# A helical minibinder against Cmr5

A phenylalanine stands out from one helix of the target, surrounded by alanines whose short side chains leave it open to a partner. The target is the CRISPR type III-B/RAMP module-associated protein Cmr5 from Verrucomicrobiota, and the binder was a miniprotein of 63 residues. Every structure and every statement about binding here comes from computation, not from experiment.

Target sequence: MKNLEQIRAANALAYAEAGVNTRGSQGGEVVKKLPALIMSNGLLAAGAFAYAKGLGEGWYVCFDHLARHLAHEDVGVVPRDKGNLKAMLDYLTKEADSGTLKQATDEALAWLCYAKRFVKKDNEEEAKE

Starting binder: MSLDAFEDMDFAEYLGKKTTKEKSAVADRMLEEAQKNFSDDEVSTLLLRLYRGVVEAEEAANQ

Predicted complex (target, then binder):
Amino acid sequence: MKNLEQIRAANALAYAEAGVNTRGSQGGEVVKKLPALIMSNGLLAAGAFAYAKGLGEGWYVCFDHLARHLAHEDVGVVPRDKGNLKAMLDYLTKEADSGTLKQATDEALAWLCYAKRFVKKDNEEEAKE
Amino acid sequence: MSLDAFEDMDFAEYLGKKTTKEKSAVADRMLEEAQKNFSDDEVSTLLLRLYRGVVEAEEAANQ
């Protein structure tokens, strides 16, 4: 059985290596901006913004992977069938209590710490000047 | 985008006229302007209203 740190890292690496769009339409990596939005406005409002960006946009894609992590069988913050952005938002607004929302928020931020590190690994070097 | 546009907007009607790319640009501009002009709680409210408008517009389009 893997511990939670291992699961966070594995799921974040899967996101970083999926070959999916990781950037906002205005440029920059979504994982760099998303934690601040969650801390300022909460997980639900941040997810709402990501959904409004639309399928295929970096914000939406990142949040889909975040929701997948929360629904992972060994994480279990949301039910297994709520592992996408829309389903997660519906669950957290309509069914979950405030304790579950707090747990989801804390776990999302923890996951983003790993995602932030892995997504930037190829872009960090050589920009000396 | 002005405060009046945000507060009185029927987001579903407004967004129903937009392409996917235009909707993405609207979301970016709303967040940027809201963060400059409103408290965190007000920004959260506007983002949730935008979300509801997007969902309603999608439902109307899928009739």
């Amino acid at each position: 059985m893997k511990n939670l740190e291992q699961i966070r890292a594995a799921n974040a690496l899967a996101y970083a290596e999926a070959g999916v769009n990781t950037r906002g339409s205005q440029g920059g990596e979504v994982v760099k901006k998303l934690p601040a939005l969650i801390m300022s406005n909460g997980l639900l409002a941040a997810g709402a913004f990501a959904y409004a960006k639309g399928l295929g946009e970096g914000w939406y894609v990142c949040f889909d992977h975040l929701a997948r992590h929360l629904a992972h069988e060994d994480v279990g913050v949301v039910p297994r069938d709520k592992g996408n952005l829309k389903a997660m938002l519906d669950y957290l607004t309509k069914e979950a209590d405030s304790g579950t929302l707090k747990q989801a928020t804390d776990e999302a931020l923890a996951w983003l710490c790993y995602a932030k590190r892995f997504v930037k690994k190829d872009n960090e070097e050589e920009a000396k000047e | 985008m002005s405060l009046d546009a945000f507060e009185d907007m029927d987001f579903a009607e407004y967004l129903g006229k937009k392409t996917t790319k235009e909707k993405s640009a609207v979301a970016d501009r709303m967040l940027e302007e809201a963060q400059k002009n409103f408290s965190d709680d007000e920004v959260s409210t506007l983002l949730l209203r935008l979300y509801r408008g997007v969902v309603e517009a999608e439902e109307a389009a899928n009739q």

In the starting model, binder L31 from helix 2 and L47 from helix 3 met that phenylalanine, F49. Helix 3 continued across the target's A45, A48 and A52 to a tyrosine, Y51, which happens to share its number with a tyrosine of the binder. Around the edge, binder D28 formed a salt bridge with target K53, and binder S44 hydrogen-bonded to target N41. Each step made one or more replacements in the best design so far, called the reference, and was judged against it.

## Around the target's F49 and A45

The first step was Q35M, at a helix 2 glutamine that only grazed target L37. Predicted affinity decreased. The methionine found no lasting partner, so it probably added exposed nonpolar surface without burying any of the target's.

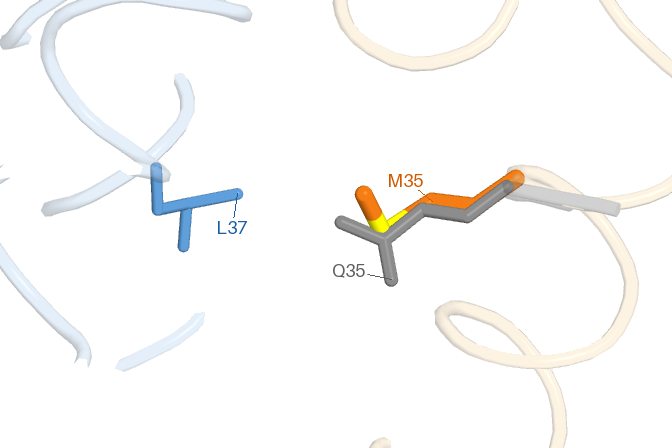
Q35M is shown near target L37, with the old side chain in gray, the new one in orange and the target in blue. Throughout, dashed lines are the polar contacts of just the one model drawn; the text goes by what most predictions agree on, which may be fewer bonds.

L31G removed the leucine that lay against target L37 and F49. Predicted binding was far weaker, and the binder could no longer be placed reliably. Glycine would leave both target side chains uncovered, and its flexibility may also have loosened helix 2.

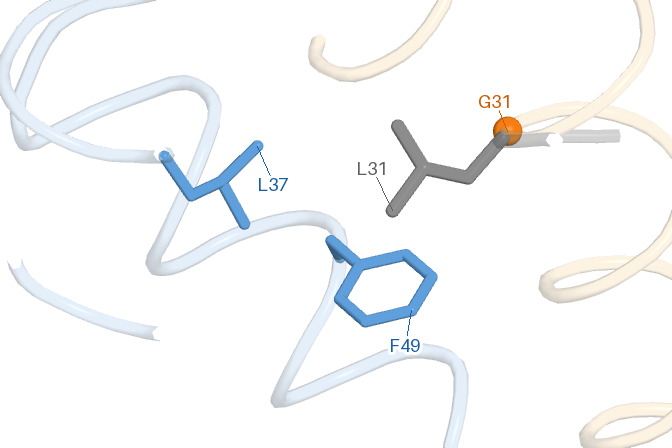
L31G is shown with target L37 and F49.

D41E lengthened an acidic side chain on helix 3 that had no regular contact with Cmr5. The replacement was predicted to be tolerated, with about the same binding, and was not kept. The glutamate was just as unengaged, as might be expected of a conservative change outside the interface.

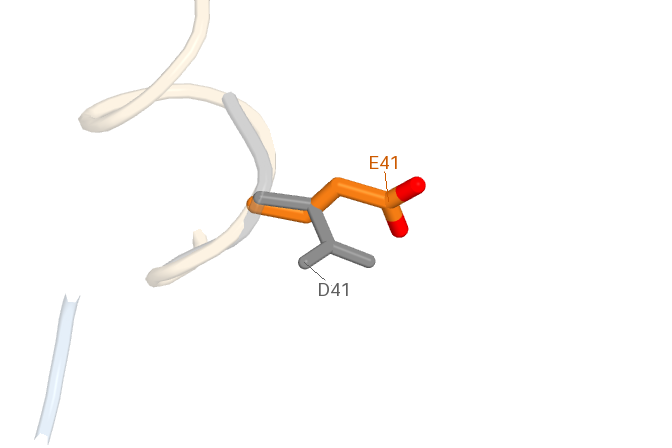
D41E is shown with no target residue near enough to draw.

Next came L48R, at a leucine resting on target L44 and A45. This variant was a poorer predicted binder. Arginine held neither contact, presumably because a leucine and an alanine offer nothing to compensate its charge.

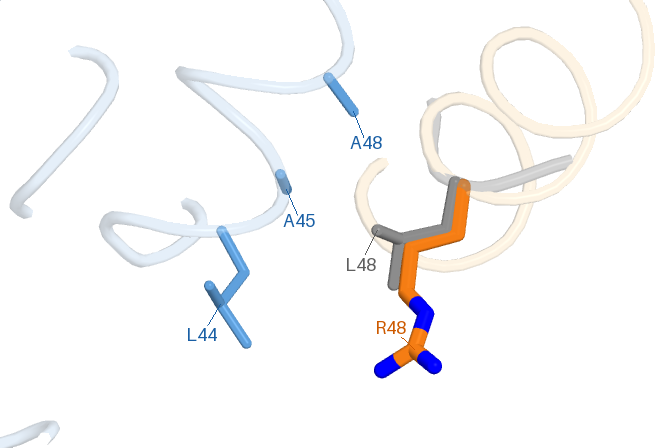
L48R is shown with target L44, A45 and A48.

## Helix 1 and the surface around the target's A52

L15V shortened a helix 1 side chain that did not engage the target. Predicted affinity increased, and the variant became the reference. The valine made no contact of its own, but binder Y14 now leaned on target A52 and hydrogen-bonded to its backbone. Binder T20 also reached target G54, while binder A27 eased away from target F49 and A52. The smaller side chain may have let helix 1 settle differently and present Y14 to the target.

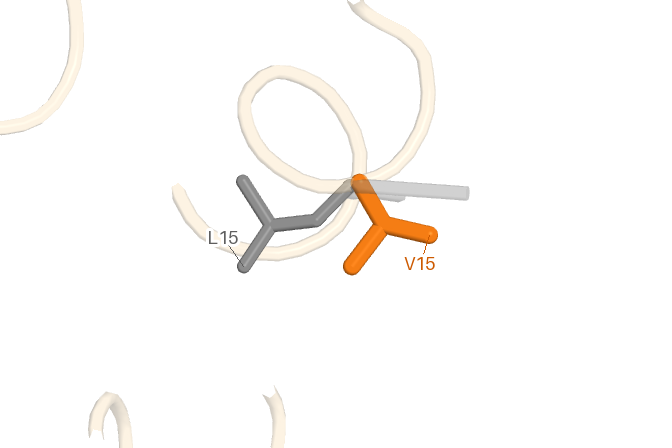
L15V is shown with no target residue in drawing range.

V54A trimmed a helix 3 valine that touched the target's Y51. The result was predicted to bind more weakly. Alanine still reached that tyrosine and also met target A52, but binder T20 and S24 lost their contacts with target E57. A lone methyl group probably covers the ring less well and may have let the binder shift.

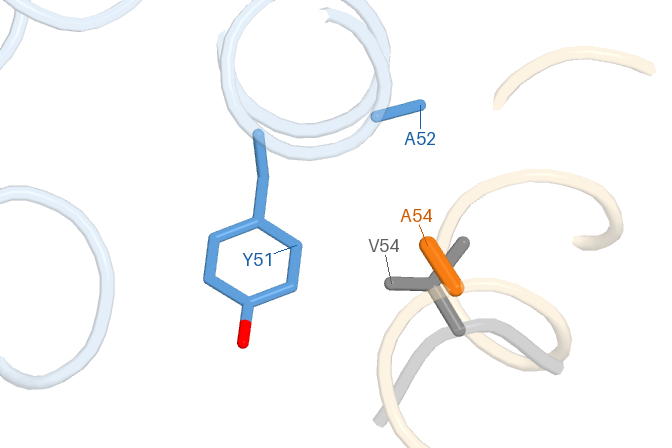
V54A is shown with target Y51 and A52.

The following step combined F11L+D40S+L50F. Binder F11 had no regular partner, D40 touched target S40 and made a backbone hydrogen bond to target N41, and L50 sat on target A52. Predicted binding was weaker. The new serine kept the hydrogen bond but lost target S40, and F50 stayed on A52. Binder A27 regained target F49, while the recently acquired contacts of Y14 with A52 and T20 with G54 disappeared. This step alone could not assign the loss to any one replacement.

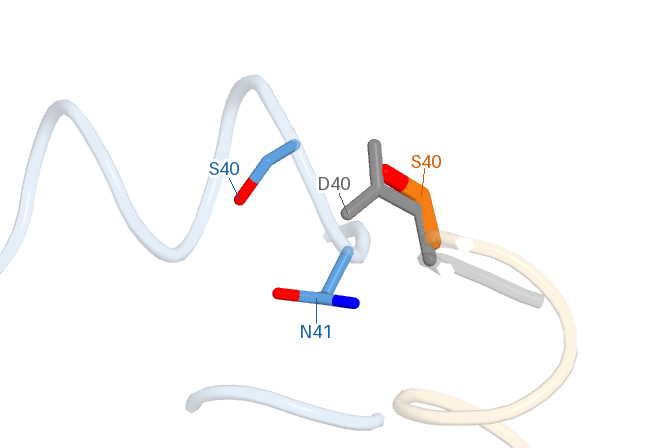
D40S is shown with target S40 and N41.

L50F was then made alone, exchanging the leucine over target A52 for an aromatic ring. Predicted affinity decreased. Although the ring kept that contact, the same rearrangement followed: binder Y14 left A52, T20 left target G54, and A27 returned to target F49. L50F was therefore enough to cause a loss in this background, perhaps because it competed with Y14 for room.

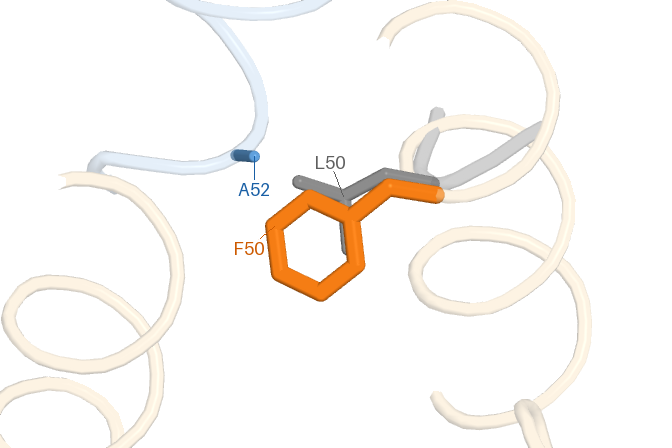
L50F is shown with target A52.

D41E was tried again, now alongside V15, with the aspartate still free of target contacts. This time it was predicted to be damaging. The glutamate stayed unengaged, yet binder Y14, T20 and A27 shifted just as they had with L50F. No local contact explains this, although it suggests that the Y14 arrangement was easily disturbed.

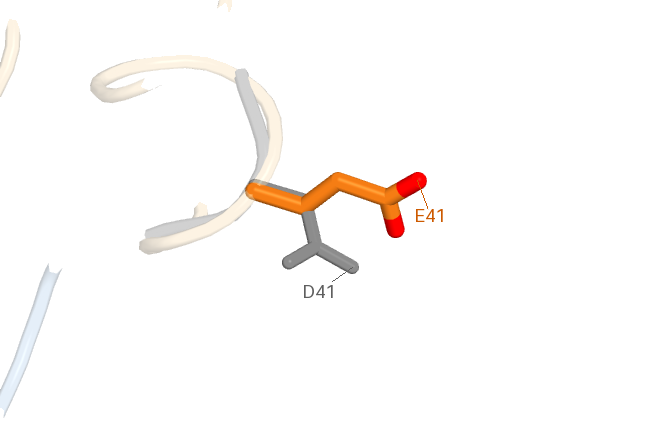
D41E is shown without target residues, none being close enough.

## The aromatic centre of the site

A27V+Y51R+E58Q changed both contact helices. Binder A27 had only brushed target F49, A52 and K53. Binder Y51 lay among target A48, Y51 and L89 and hydrogen-bonded to D90, while binder E58 touched and hydrogen-bonded to the target's Y51. The variant was a far poorer predicted binder, with no dependable docking arrangement. Exchanging a well-enclosed ring for a flexible, charged side chain is a plausible cause, but crowding by the valine or loss of the glutamate's charge could also have contributed.

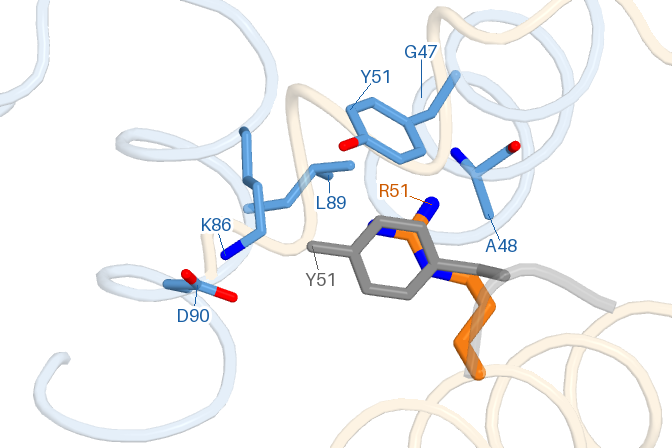
Y51R is laid onto the earlier design's pose, with target A48, Y51, K86, L89 and D90.

L31Y put a larger, aromatic residue in place of the leucine against target L37 and F49. Predicted affinity decreased sharply. The tyrosine still touched both, and binder A27 gained F49, but binder Y14 lost target A52 and T20 lost target E57. Taken with the glycine result, this suggests that position 31 needs a close fit that leucine supplies.

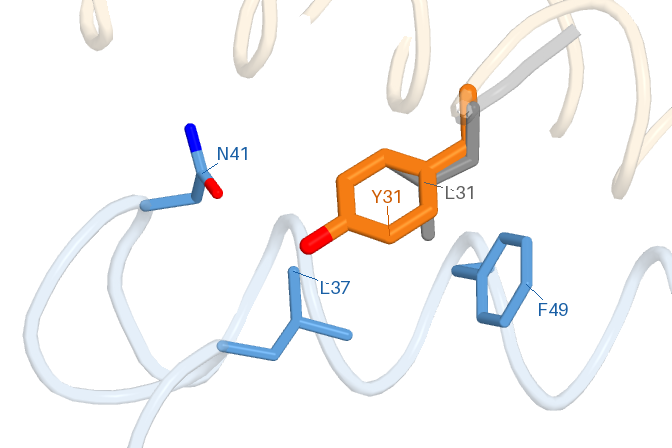
L31Y is shown with target L37, N41 and F49.

L47D replaced the leucine covering target A45 and F49. The variant was predicted to bind far more weakly, and its position on Cmr5 became uncertain. A short carboxylate would give up the nonpolar contact and would have to shed water with no compensating charge on those residues.

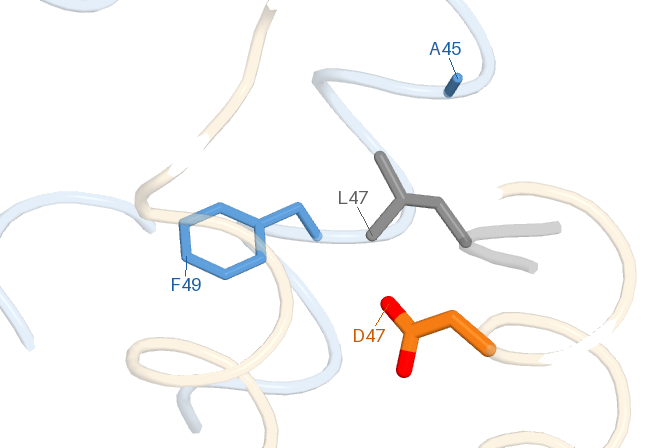
L47D is laid onto the earlier design's pose, with target A45 and F49.

## The binder's outer surface and the target's Y51 to L55 stretch

D10T+K17S+D41E altered helix 1, the loop after it and helix 3, all at positions without persistent target contacts. Predicted binding was stronger, and all three replacements entered the reference. None of the new residues engaged Cmr5 and the interface was otherwise unchanged, so the contacts do not explain the gain. An effect on the binder's own fold is possible, but no single replacement can be credited.

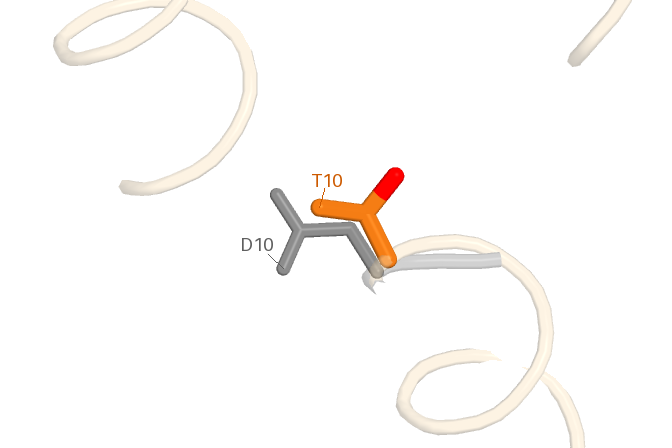
D10T is shown with no target residue close enough to include.

On this background L50F was repeated, again at the leucine touching target A52. It was predicted to be advantageous and was carried forward. The phenylalanine lay on A52, and this time binder Y14 stayed in place; only a hydrogen bond from binder S24 to target E57 was lost. The three preceding replacements may have allowed both rings to fit around A52, which would explain why the same change had fared differently before.

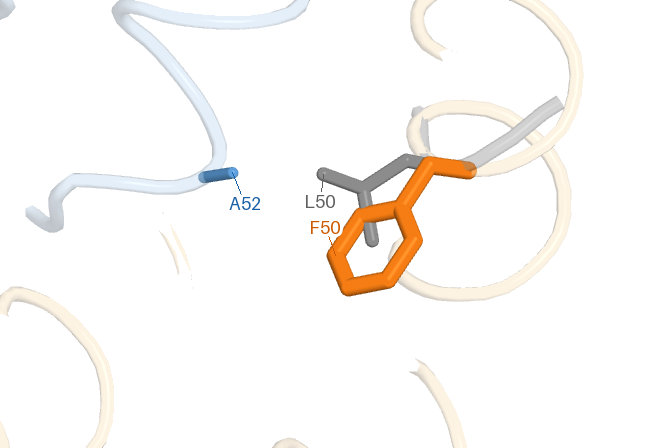
L50F is shown beside target A52.

T20Q lengthened a helix 2 threonine that skimmed target K53, G54 and L55. Predicted affinity was essentially unchanged, and the reference stood. Glutamine hydrogen-bonded to the backbone of K53 and lay against G54, and binder S24 recovered its bond to target E57. Such exposed hydrogen bonds probably gain little over those already made with water.

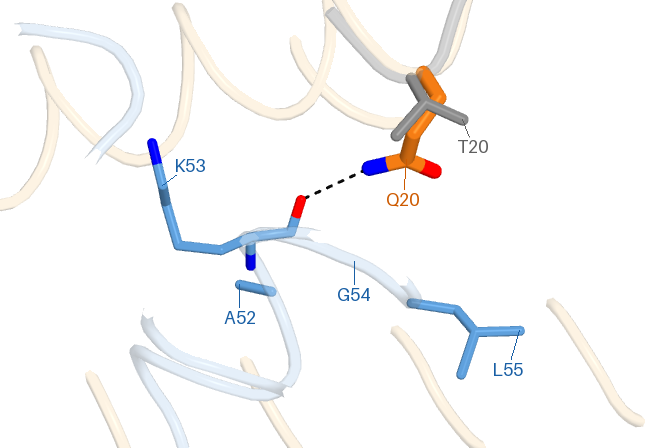
T20Q is shown with target A52, K53, G54 and L55.

V54A came up again, with the valine still against the target's Y51. The variant was a poorer predicted binder. Alanine kept a contact, but binder E58 no longer lay against that tyrosine. Losses in two backgrounds suggest that valine's extra bulk helps seat this end of helix 3.

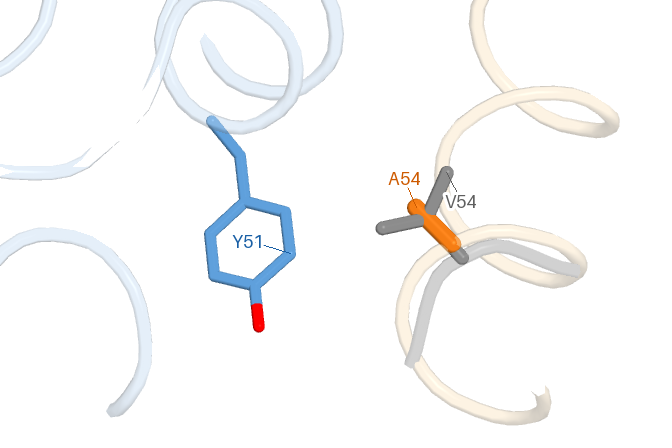
V54A is shown with target Y51.

A27F placed a ring where a helix 2 alanine touched target A52. It was predicted to be severely damaging. The phenylalanine reached target F49 as well as A52, binder S24 gained a backbone hydrogen bond to target K53, and binder Y51 met target K86. However, binder Y14 and F50 both lost their packing against A52, and D28 lost its packing against K53. The ring probably acted as a wedge in a space suited to a small residue.

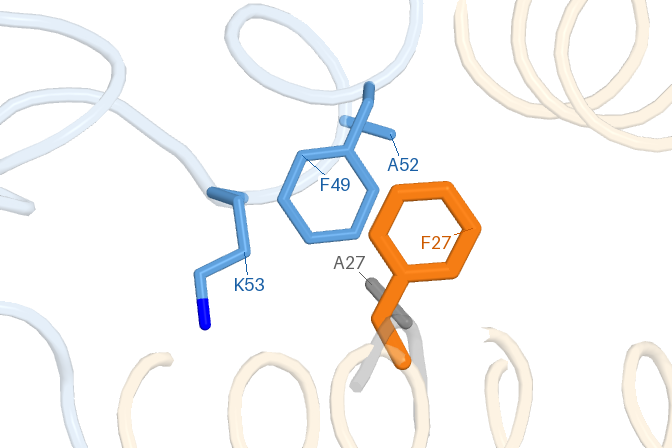
A27F is shown with target F49, A52 and K53.

A12E+S17K+T45L changed three binder residues with no regular target partner, restoring the original lysine at 17. The combination was predicted to be tolerated, with binding about level, and was not adopted. The new side chains stayed off the target, although binder T20 touched target G54 again. Serine at 17 thus seems dispensable, unless the other two replacements masked its loss.

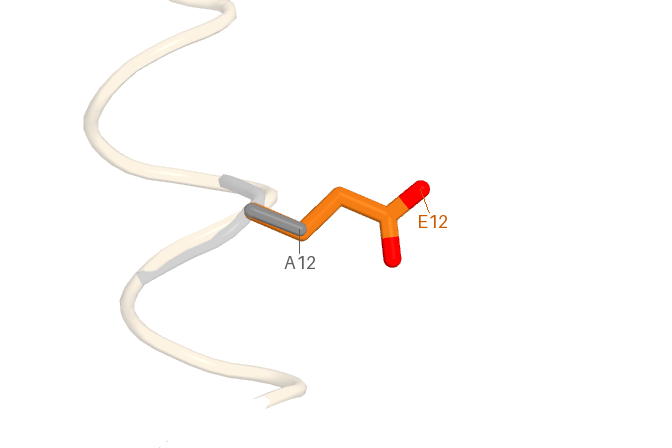
A12E is shown with no target residue near enough to appear.

## The interface as a whole

The best design carried D10T+L15V+K17S+D41E+L50F. It was predicted to bind far more tightly than the starting binder, and its interface was modelled with confidence. Of its replacements, only F50 made a steady contact with Cmr5.

Final binder: MSLDAFEDMTFAEYVGSKTTKEKSAVADRMLEEAQKNFSDEEVSTLLLRFYRGVVEAEEAANQ

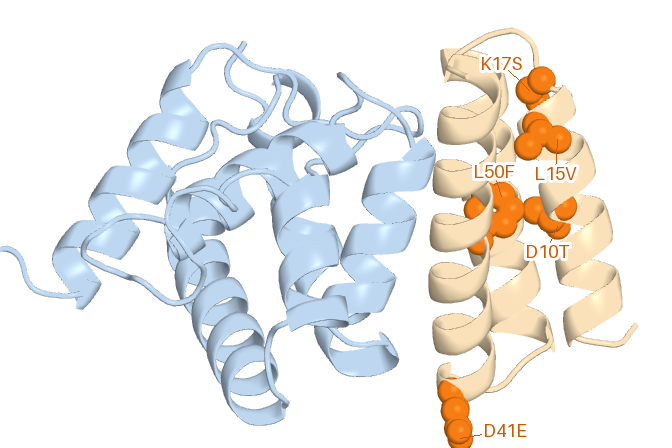
The whole final complex is shown with the target in pale blue, the binder in pale orange and the side chains that differ from the start as orange spheres.

The predictions favor a closely fitted nonpolar face, with binder leucines at 31 and 47 around target F49 and another at 48 over target L44 and A45. They prefer alanine to a bulky ring at binder position 27, and valine to alanine at 54. Binder Y51 spans target A48, Y51 and L89 and bonds to D90, although its contribution was never isolated. Binder Y14 and F50 can share target A52, but the phenylalanine was favored only where the tyrosine stayed engaged.

Around that core, the modelled rim is polar: binder S24 and D28 meet target S25 and K53, E32 meets target Q26, S44 meets target N41, and E58 meets the target's Y51. The predictions argue against charge at binder positions 47 and 48, against either glycine or tyrosine at 31, and against methionine at the peripheral position 35. They also favor some replacements away from the interface, such as valine at 15, but the value of a replacement can depend on the rest of the binder, so one rejected in an early background may be worth testing in a later one.